The DUF922 domain-containing protein from *Hymenobacter arizonensis* offers a binder a mixed surface. A strand runs through the site with its backbone available for pairing, greasy and aromatic side chains sit beside acidic and basic ones, and a helix and several loops frame the whole. A binder must cover the greasy parts without burying a charge that has no partner. Both the structures and the changes in binding described here come from a computational model that scores predicted interfaces; none has been measured.

Target sequence: MPCPILNHSVVGRSTWVAALLWLLMSHAGYAQLRRTSPANPAVICWQEGLKLRWSDFQAPQNLLPDAGVGAHTGTSIDVRGEVDALGRPAYVVACYFSKKESWVRDSSAEGNHILLAHEQVHFDLAELFARKIRQRIAQCRRRGDEVWGPELQAEIEGLLREWSGVNAVFDQEAAVEQRLAAFDEEIRAFTPTLQRWQSRVRRELTALGLYGSSDSTCGQKS

Starting binder sequence: MRRLSEAARELLRRFFPPNFFSFLSRFFSSIRVKESDDDDERSLEITFRFGDPRFTIRLRAPNPER

Backbone model:
């Protein structure tokens, strides 16, 4: 009697996993994340799962500020106003990374994966605040407010001030961790402050997932 | 800071309260303005810097005959 080594659970899982991976890879090949906007190749739209790379940081070296800063991420929240089919103003909020405004002092230095992750948090914070702005615009429309009025303007101003402040607090806490990492190898290896910020921003982005954008052009015109 | 053209001010009035540009300009450290008037559309791009982050407003409207 032949040995029943053809366990249907093992063979079945491997066969279906291979077929599923083939299907996912086929769709992923056509739906792969775009690293640049087709309308403006100097920008990268914020996209779920898209990570910045040091090759994206392209600001001219002679414009770098004080040597105490290892990198800078040039992020933008961009409010585009256009007239809709009924002649009414409509607003689209984009979040993107600007390659020519972003720099790294030495991309090959030790620990640069931590620095890159730090800059990714700045980009993710920009998207978080873009989502908050999209939420306030949507709330305004649901109230029947068809025009960007003083109340929405005051809310957006508050969000812009908060965005600047949150970036500053993150940098301050990261600087403390960097100093502690100089004499604590576990802090240097695991970066608990960076991980707390990554977890916080991911959680807050998920909470506002309804206000994400699927526009790969970042609102840029072709 | 230079004054905006009348076309740019008209575009701002279509989208924002009358004091919007003046209000925002008091809060940001630098302001960059670009204007364009193509055959098919008018556009205005205003970039505000608040420290490192940037906030940009880009307005477009069709109908150069208006």
């Amino acid at each position: 009697m032949p040995c029943p080594i053809l366990n249907h659970s093992v063979v079945g899982r491997s066969t279906w996993v291979a077929a599923l991976l083939w299907l996912l890879m086929s769709h992923a090949g056509y739906a792969q994340l775009r690293r640049t906007s087709p309308a403006n190749p100097a920008v990268i739209c914020w996209q779920e799962g898209l990570k910045l790379r040091w090759s994206d940081f392209q600001a001219p070296q002679n414009l770098l500020p004080d040597a105490g800063v290892g990198a800078h991420t040039g992020t933008s929240i961009d409010v585009r106003g256009e007239v809709d089919a009924l002649g009414r103003p409509a607003y689209v909020v984009a979040c993107y990374f600007s390659k020519k405004e972003s720099w790294v002092r030495d991309s090959s230095a030790e620990g640069n994966h931590i620095l890159l992750a730090h800059e990714q948090v700045h980009f993710d914070l920009a998207e978080l605040f873009a989502r908050k702005i999209r939420q306030r615009i949507a709330q305004c429309r649901r109230r029947g407010d068809e025009v960007w009025g003083p109340e929405l303007q005051a809310e957006i101003e508050g969000l812009l001030r908060e965005w600047s402040g949150v970036n500053a607090v993150f940098d301050q806490e990261a600087a403390v961790e960097q100093r502690l990492a100089a004499f604590d190898e576990e802090i240097r290896a695991f970066t608990p402050t960076l991980q707390r910020w990554q977890s916080r921003v991911r959680r807050e982005l998920t909470a506002l997932g309804l206000y994400g954008s699927s526009d790969s052009t970042c609102g840029q015109k072709s | 800071m230079r004054r905006l053209s009348e076309a740019a001010r008209e575009l701002l009035r279509r989208f924002f309260p009358p004091n919007f540009f003046s209000f925002l300009s008091r809060f940001f450290s630098s302001i960059r303005v670009k204007e364009s008037d193509d055959d098919d559309e008018r556009s205005l791009e205003i970039t505000f810097r608040f420290g490192d982050p940037r906030f940009t407003i880009r307005l477009r409207a069709p109908n150069p005959e208006r």

The target's strand residues T75 to V83 form the middle of the site. The binder's third strand, P53 to P62, lies along them, pairing backbone to backbone from R54, T56, R58 and R60. Around this core, the binder's F15 covers the target's G81, E82, P89 and Y91, F16 and P17 reach the loop at W148, and F20, F23, F27 and F28 line up along the target helix that holds Q153, E157, L160 and R161. Each candidate below changes the best design so far, and replaces it only if predicted to bind better.

## Candidate 1: P17G + F20M

P17G falls in the loop after the binder's first helix, F20M in its second helix. Carrying P17G + F20M, the complex with the target is predicted to be about as stable as the best design so far, which stays unchanged. P17 had packed against W148, G149 and P150, and F20 against Q153. G17 only grazes V147, and M20 has no lasting contact. F15 partly compensates, reaching V83 and pairing its backbone with that of W148. Those gains may offset the losses, though the pair cannot show what either mutation does alone.

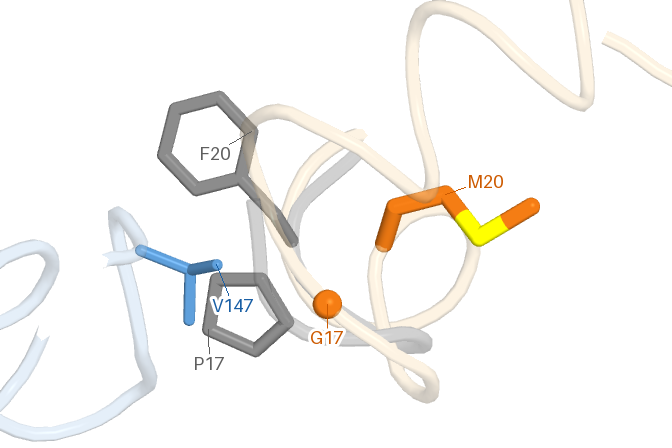
Close-up of P17G + F20M near the target's V147, with the old side chains in gray, the new ones in orange and the target in blue. These views use one predicted model apiece and draw its polar contacts as dashes; the discussion ignores those that don't recur across predictions.

## Candidate 2: R54K

R54 opens the binder's third strand. Should the binder carry R54K, its affinity for the target is expected to hold roughly steady, so the mutation is not carried forward. R54 pairs its backbone with T75 and I77, packs on S76 and forms a salt bridge with E101. K54 does all of this too, and also packs on E101. The likely reason for the small effect is that lysine keeps the positive charge facing the acidic E101.

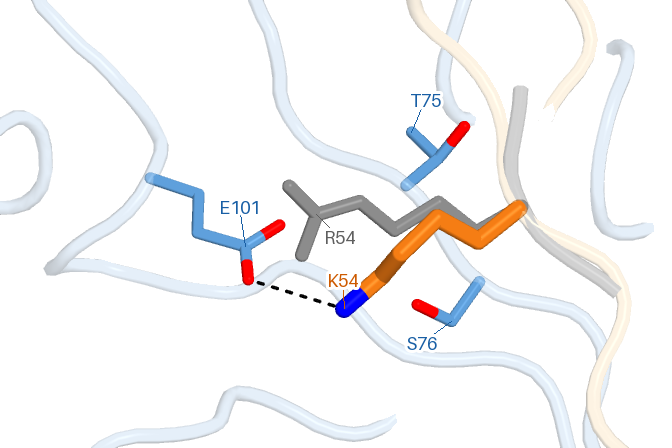
Close-up of R54K beside the target's T75, S76 and E101.

## Candidate 3: F15Y

F15 sits at the end of the binder's first helix. Our model suggests that F15Y has little effect on recognition of the target, and the best design so far remains in place. Both F15 and Y15 pack on G81, E82, P89 and Y91, and both hydrogen-bond to Y91 through their backbone. Elsewhere, P17 loses G149 and P150, while R54 gains hydrogen bonds to S76 and S98. Tyrosine keeps the aromatic ring, which probably explains why the swap is tolerated.

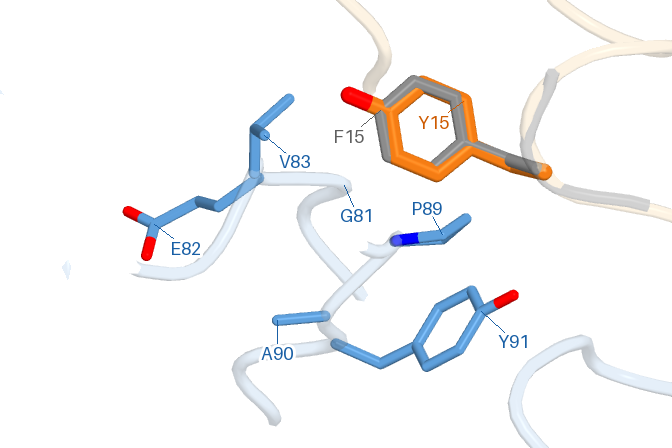
Close-up of F15Y among the target's G81, E82, V83, P89, A90 and Y91.

## Candidate 4: F27Y + R54E

F27Y lies in the binder's second helix, R54E at the start of its third strand. The F27Y + R54E variant, modelled in complex with the target, is seemingly no different as a binder, and neither mutation is kept. Y27 still packs on R161, and adds packing on E157 and a hydrogen bond to R161. E54 gives up the salt bridge with E101 and places two negative charges near each other, yet its backbone still pairs with T75 and I77. The new contacts of Y27 may cover the cost of E54, but the pair leaves that open.

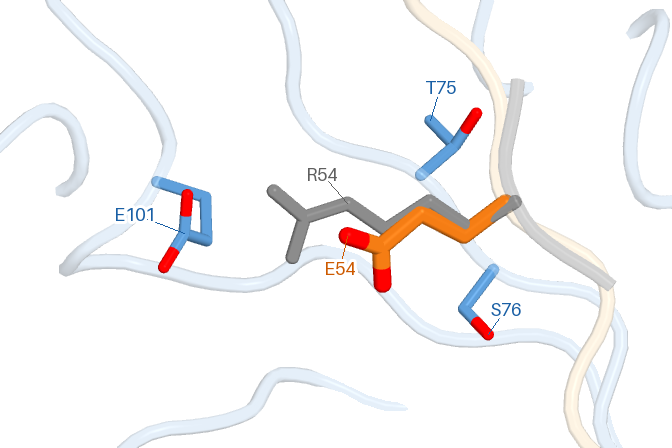
Close-up of R54E beside the target's T75, S76 and E101.

## Candidate 5: D52G

D52 is in the loop just before the binder's third strand. D52G is predicted to be favorable for binding, and it becomes part of the best design so far. D52 had packed on H72 but carried its negative charge close to the target's D171. G52 makes only slight contact with H72 and T75. Removing a side chain whose charge is repelled is a plausible reason for the gain. I57 also now packs on V79, but the three preceding candidates gained that contact or, in the first case, other contacts, without any clear benefit.

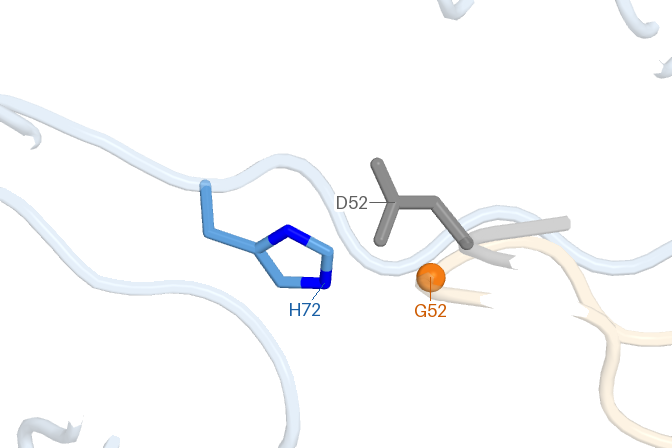
Close-up of D52G beside the target's H72.

## Candidate 6: G52N

The same loop position now receives an uncharged polar side chain. Carrying G52N, the binder is predicted to attach to the target less firmly, so G52 stays. On paper N52 looks richer than glycine: it packs on H72, hydrogen-bonds to it, and makes another hydrogen bond to the backbone of T73. The contacts therefore do not explain the loss. Since aspartate and asparagine both score below glycine here, the position may simply favor having no side chain, whatever its charge.

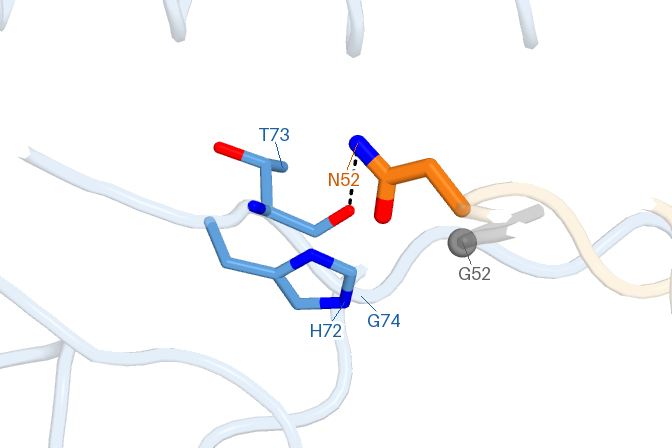
Close-up of G52N beside the target's H72, T73 and G74.

## Candidate 7: I57A

I57 is in the middle of the binder's third strand. Carrying I57A, the complex with the target is predicted to be far less stable than the best design so far, and isoleucine is retained. I57 packs on the target's V79. With A57 the model finds no reliable placement of the binder, so there are no new contacts to compare. Alanine is much smaller, and the likely problem is the greasy bulk that goes missing.

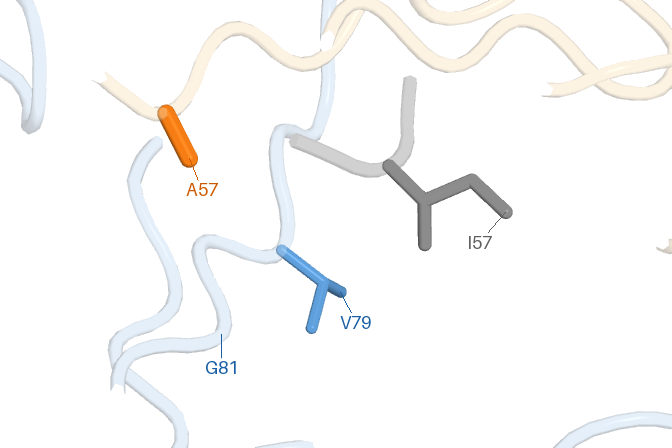
Close-up of I57A, laid onto the earlier design's placement, near the target's V79 and G81.

## Candidate 8: T56K

T56 is the neighbor of I57 on the third strand. Should the binder carry T56K, its affinity for the target is predicted to stay about the same, and threonine remains for now. T56 pairs its backbone with I77 and V79, and both packs on and hydrogen-bonds to D78. K56 keeps the pairing and the packing, but exchanges the D78 hydrogen bond for one to Y96. That even trade fits the flat result.

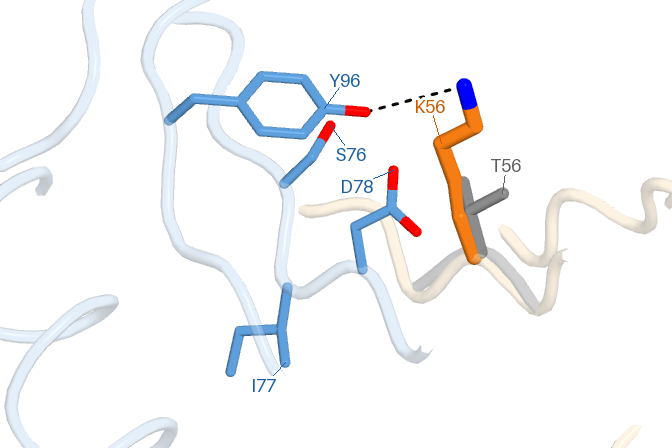
Close-up of T56K among the target's S76, I77, D78 and Y96.

## Candidate 9: F23R

F23 is in the binder's second helix, facing the target's helix. Our model suggests that F23R enhances recognition of the target, and the mutation is carried forward. F23 had packed on E157, a greasy ring against an acidic side chain. R23 still packs there and adds a salt bridge with E157. Opposite charges meeting is the simplest explanation. F20 also comes to rest on W148.

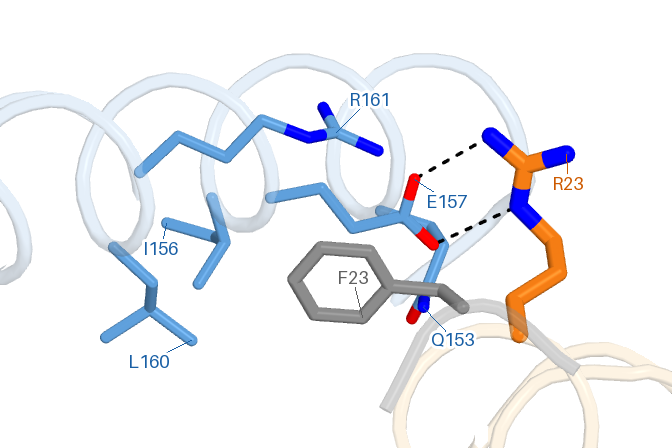
Close-up of F23R along the target helix, with Q153, I156, E157, L160 and R161.

## Candidate 10: L59K

L59 is on the third strand, between R58 and R60. The L59K variant, modelled in complex with the target, is seemingly a much weaker binder, and leucine stays. L59 only just touches the target's G81, so lost contact is a poor explanation for so large a drop. With K59, the model cannot settle on a dependable arrangement of the two proteins. Perhaps a charged side chain is ill suited to a place held by a greasy one.

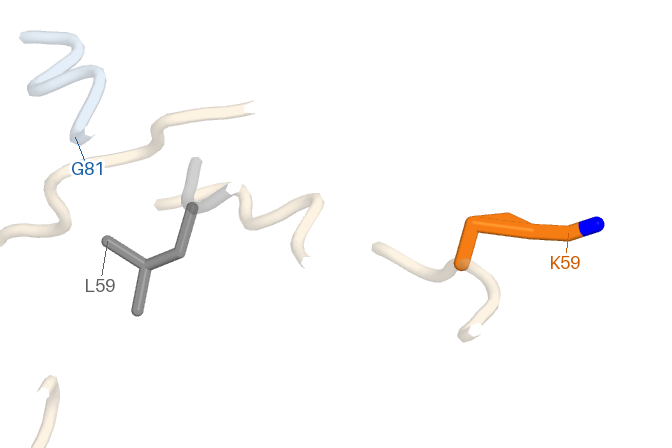
Close-up of L59K, laid onto the earlier design's placement, beside the target's G81.

## Candidate 11: R23M + T56Y

R23M changes the second helix, T56Y the third strand. R23M + T56Y is predicted to be strongly unfavorable for binding, so neither mutation is kept. M23 packs on Q153 and E157 but cannot form the salt bridge that R23 made with E157. Y56 keeps the backbone pairing with I77 and V79 and packs on S76 and D78. F20 loses W148, and R54 loses S76. The missing charge pair may contribute, but the two mutations cannot be told apart.

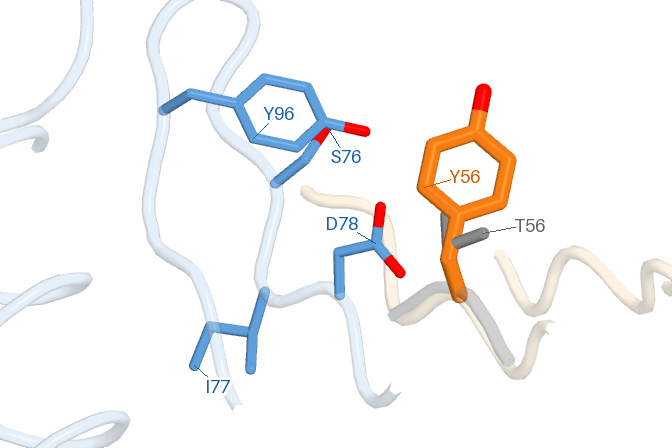
Close-up of T56Y among the target's S76, I77, D78 and Y96.

## Candidate 12: F20Y + R58K

F20Y lies in the second helix, R58K in the third strand. Carrying F20Y + R58K, the binder is expected to attach to the target far less firmly, and both original residues stay. F20 packs on W148 and Q153. R58 packs on D78 and R80, forms a salt bridge with D78, hydrogen-bonds to Y96 and pairs its backbone with V79 and G81. The predicted complex of the variant is too uncertain to read contacts from. Lysine keeps the charge of R58 but not its shape, which might matter; blame cannot be assigned to either mutation.

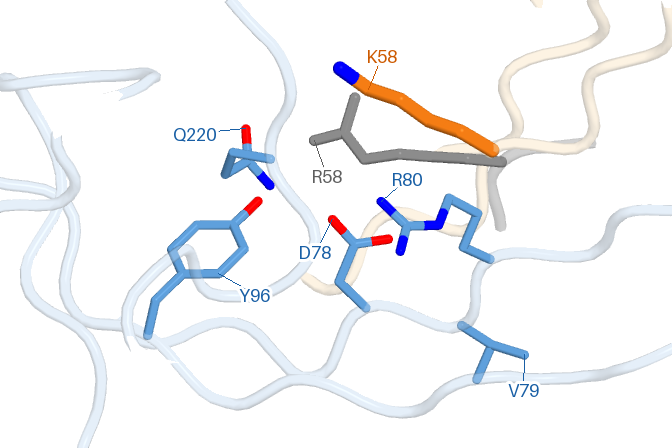
Close-up of R58K, laid onto the earlier design's placement, near the target's D78, V79, R80, Y96 and Q220.

## Candidate 13: F16I + I57V

F16I is in the loop after the first helix, I57V in the third strand. Carrying F16I + I57V, the complex with the target is predicted to be far less stable than the best design so far, which is left as it was. F16 packs on the aromatic Y91 and W148, and I57 on V79. No trustworthy arrangement emerges for the variant. Losing an aromatic ring at 16 and some greasy bulk at 57 could each do harm, and the pair does not show which matters more.

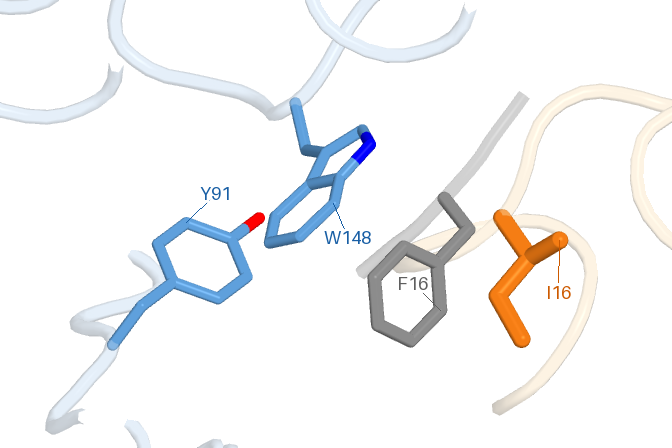
Close-up of F16I, laid onto the earlier design's placement, beside the target's Y91 and W148.

## Candidate 14: F15I

F15 is changed again, this time to a residue without a ring. Should the binder carry F15I, its affinity for the target is predicted to fall sharply, and phenylalanine stays. I15 still packs on P89 and Y91, and its backbone still hydrogen-bonds to Y91, but it trades G81 and E82 for V83. The whole binder shifts: F28 leaves L160, and R54 loses its salt bridge with E101. Since tyrosine was tolerated here, the aromatic ring is probably what counts.

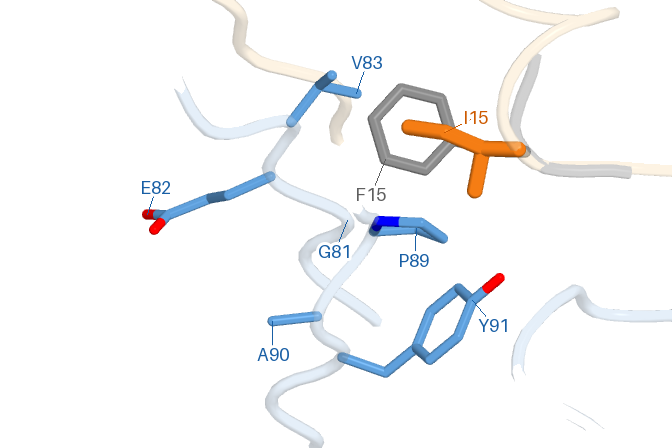
Close-up of F15I among the target's G81, E82, V83, P89, A90 and Y91.

## Candidate 15: F50K + T56K

F50K is in the binder's second strand, T56K in its third. Our model suggests that F50K + T56K enhances recognition of the target, and both mutations join the best design so far. F50 had packed on W163 and S164; K50 only brushes S164. K56 keeps its backbone pairing and its packing on D78, and gains a hydrogen bond to Y96. R58 gives up its own bond to Y96 and forms one to the backbone of G219. T56K made little difference alone in an earlier background, so F50K may matter, or the two may work together; nothing here separates them.

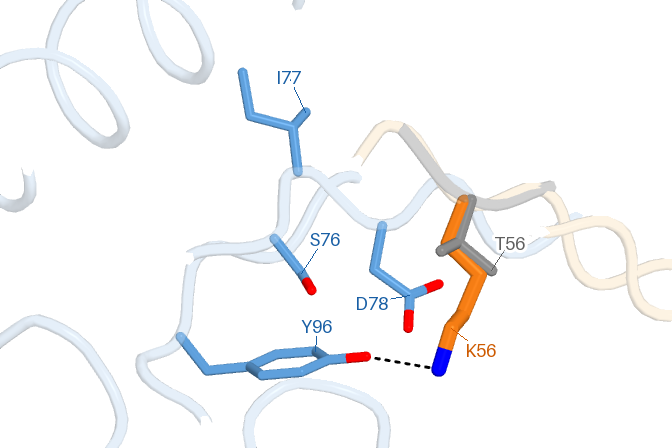
Close-up of T56K among the target's S76, I77, D78 and Y96.

## Candidate 16: R54M + F55L

Both mutations are at the start of the third strand. The R54M + F55L variant, modelled in complex with the target, is seemingly no different as a binder, and it is not adopted. M54 loses the salt bridge with E101 but packs on G74, T75, S76 and E101. L55 keeps I77 and L160 and gives up V79. Position 54 has now held lysine, glutamate and methionine with little change, and each time its backbone still pairs with T75 and I77. That pairing may matter more than the side chain.

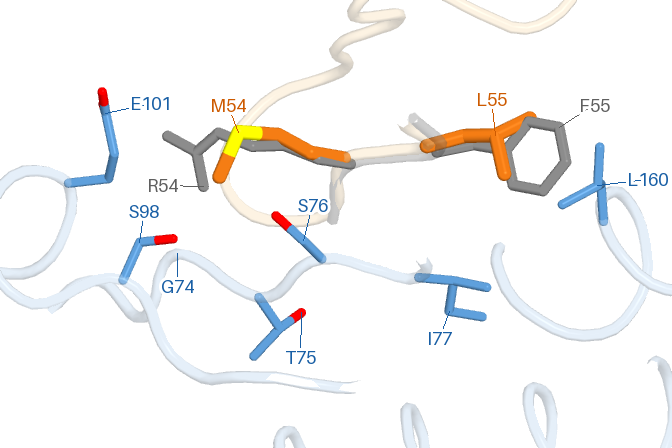
Close-up of R54M + F55L among the target's G74, T75, S76, I77, S98, E101 and L160.

## Candidate 17: L59Q

L59 is changed again, now to a polar residue without charge. L59Q is predicted to be strongly unfavorable for binding, and leucine is kept. L59 packs on G81, while Q59 leaves the model without a convincing complex. Lysine and glutamine both fail here by a wide margin in the predictions, so polarity, rather than charge alone, seems to be the difficulty.

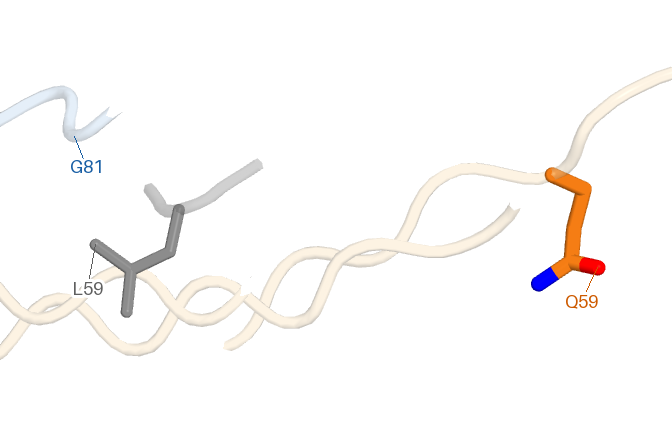
Close-up of L59Q, laid onto the earlier design's placement, beside the target's G81.

## The final design

The overall best design carries D52G, F23R, F50K and T56K, and is predicted to bind far better than the starting binder.

Final binder sequence: MRRLSEAARELLRRFFPPNFFSRLSRFFSSIRVKESDDDDERSLEITFRKGGPRFKIRLRAPNPER

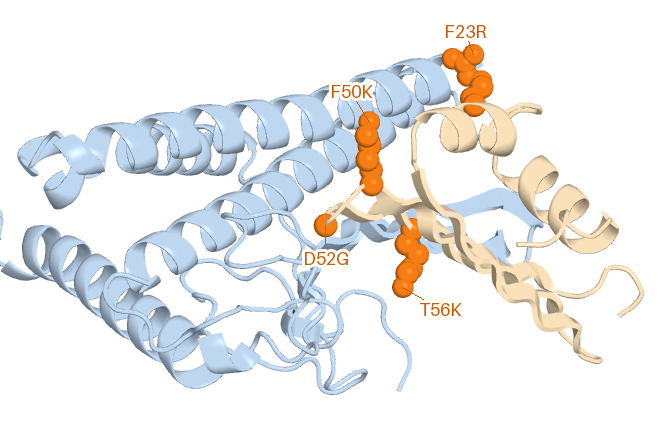
The whole final complex, with the target in pale blue, the binder in pale orange and the side chains that differ from the start as orange spheres.

## What this target wants from a binder

The predictions favor a strand laid along the target's T75 to G81, held by backbone pairing from binder positions 54, 56, 58 and 60. Within it, 57 and 59 should stay greasy. Alanine at 57 is costly, as are lysine and glutamine at 59; valine at 57 failed only alongside F16I, so it remains in doubt. Position 54 is forgiving, and lysine at 56 is at least harmless. Arginine at 58 answers D78 and is worth keeping, though its one replacement came with a second mutation.

At position 15, facing G81, P89 and Y91, the predictions favor an aromatic ring, either phenylalanine or tyrosine. An aromatic residue at 16 suits Y91 and W148, but that too was tested only in a pair. Position 23 does best with a positive charge to meet E157.

In the loop before the strand, glycine at 52 is favored over both aspartate and asparagine, even though asparagine makes more contacts. Lysine at 50 arrived together with T56K, so its own value is unsettled. What to avoid, then, is a polar side chain at 59, a trimmed one at 57, a ringless one at 15 and any side chain so far tried at 52. A longer list of contacts does not by itself mean stronger predicted binding.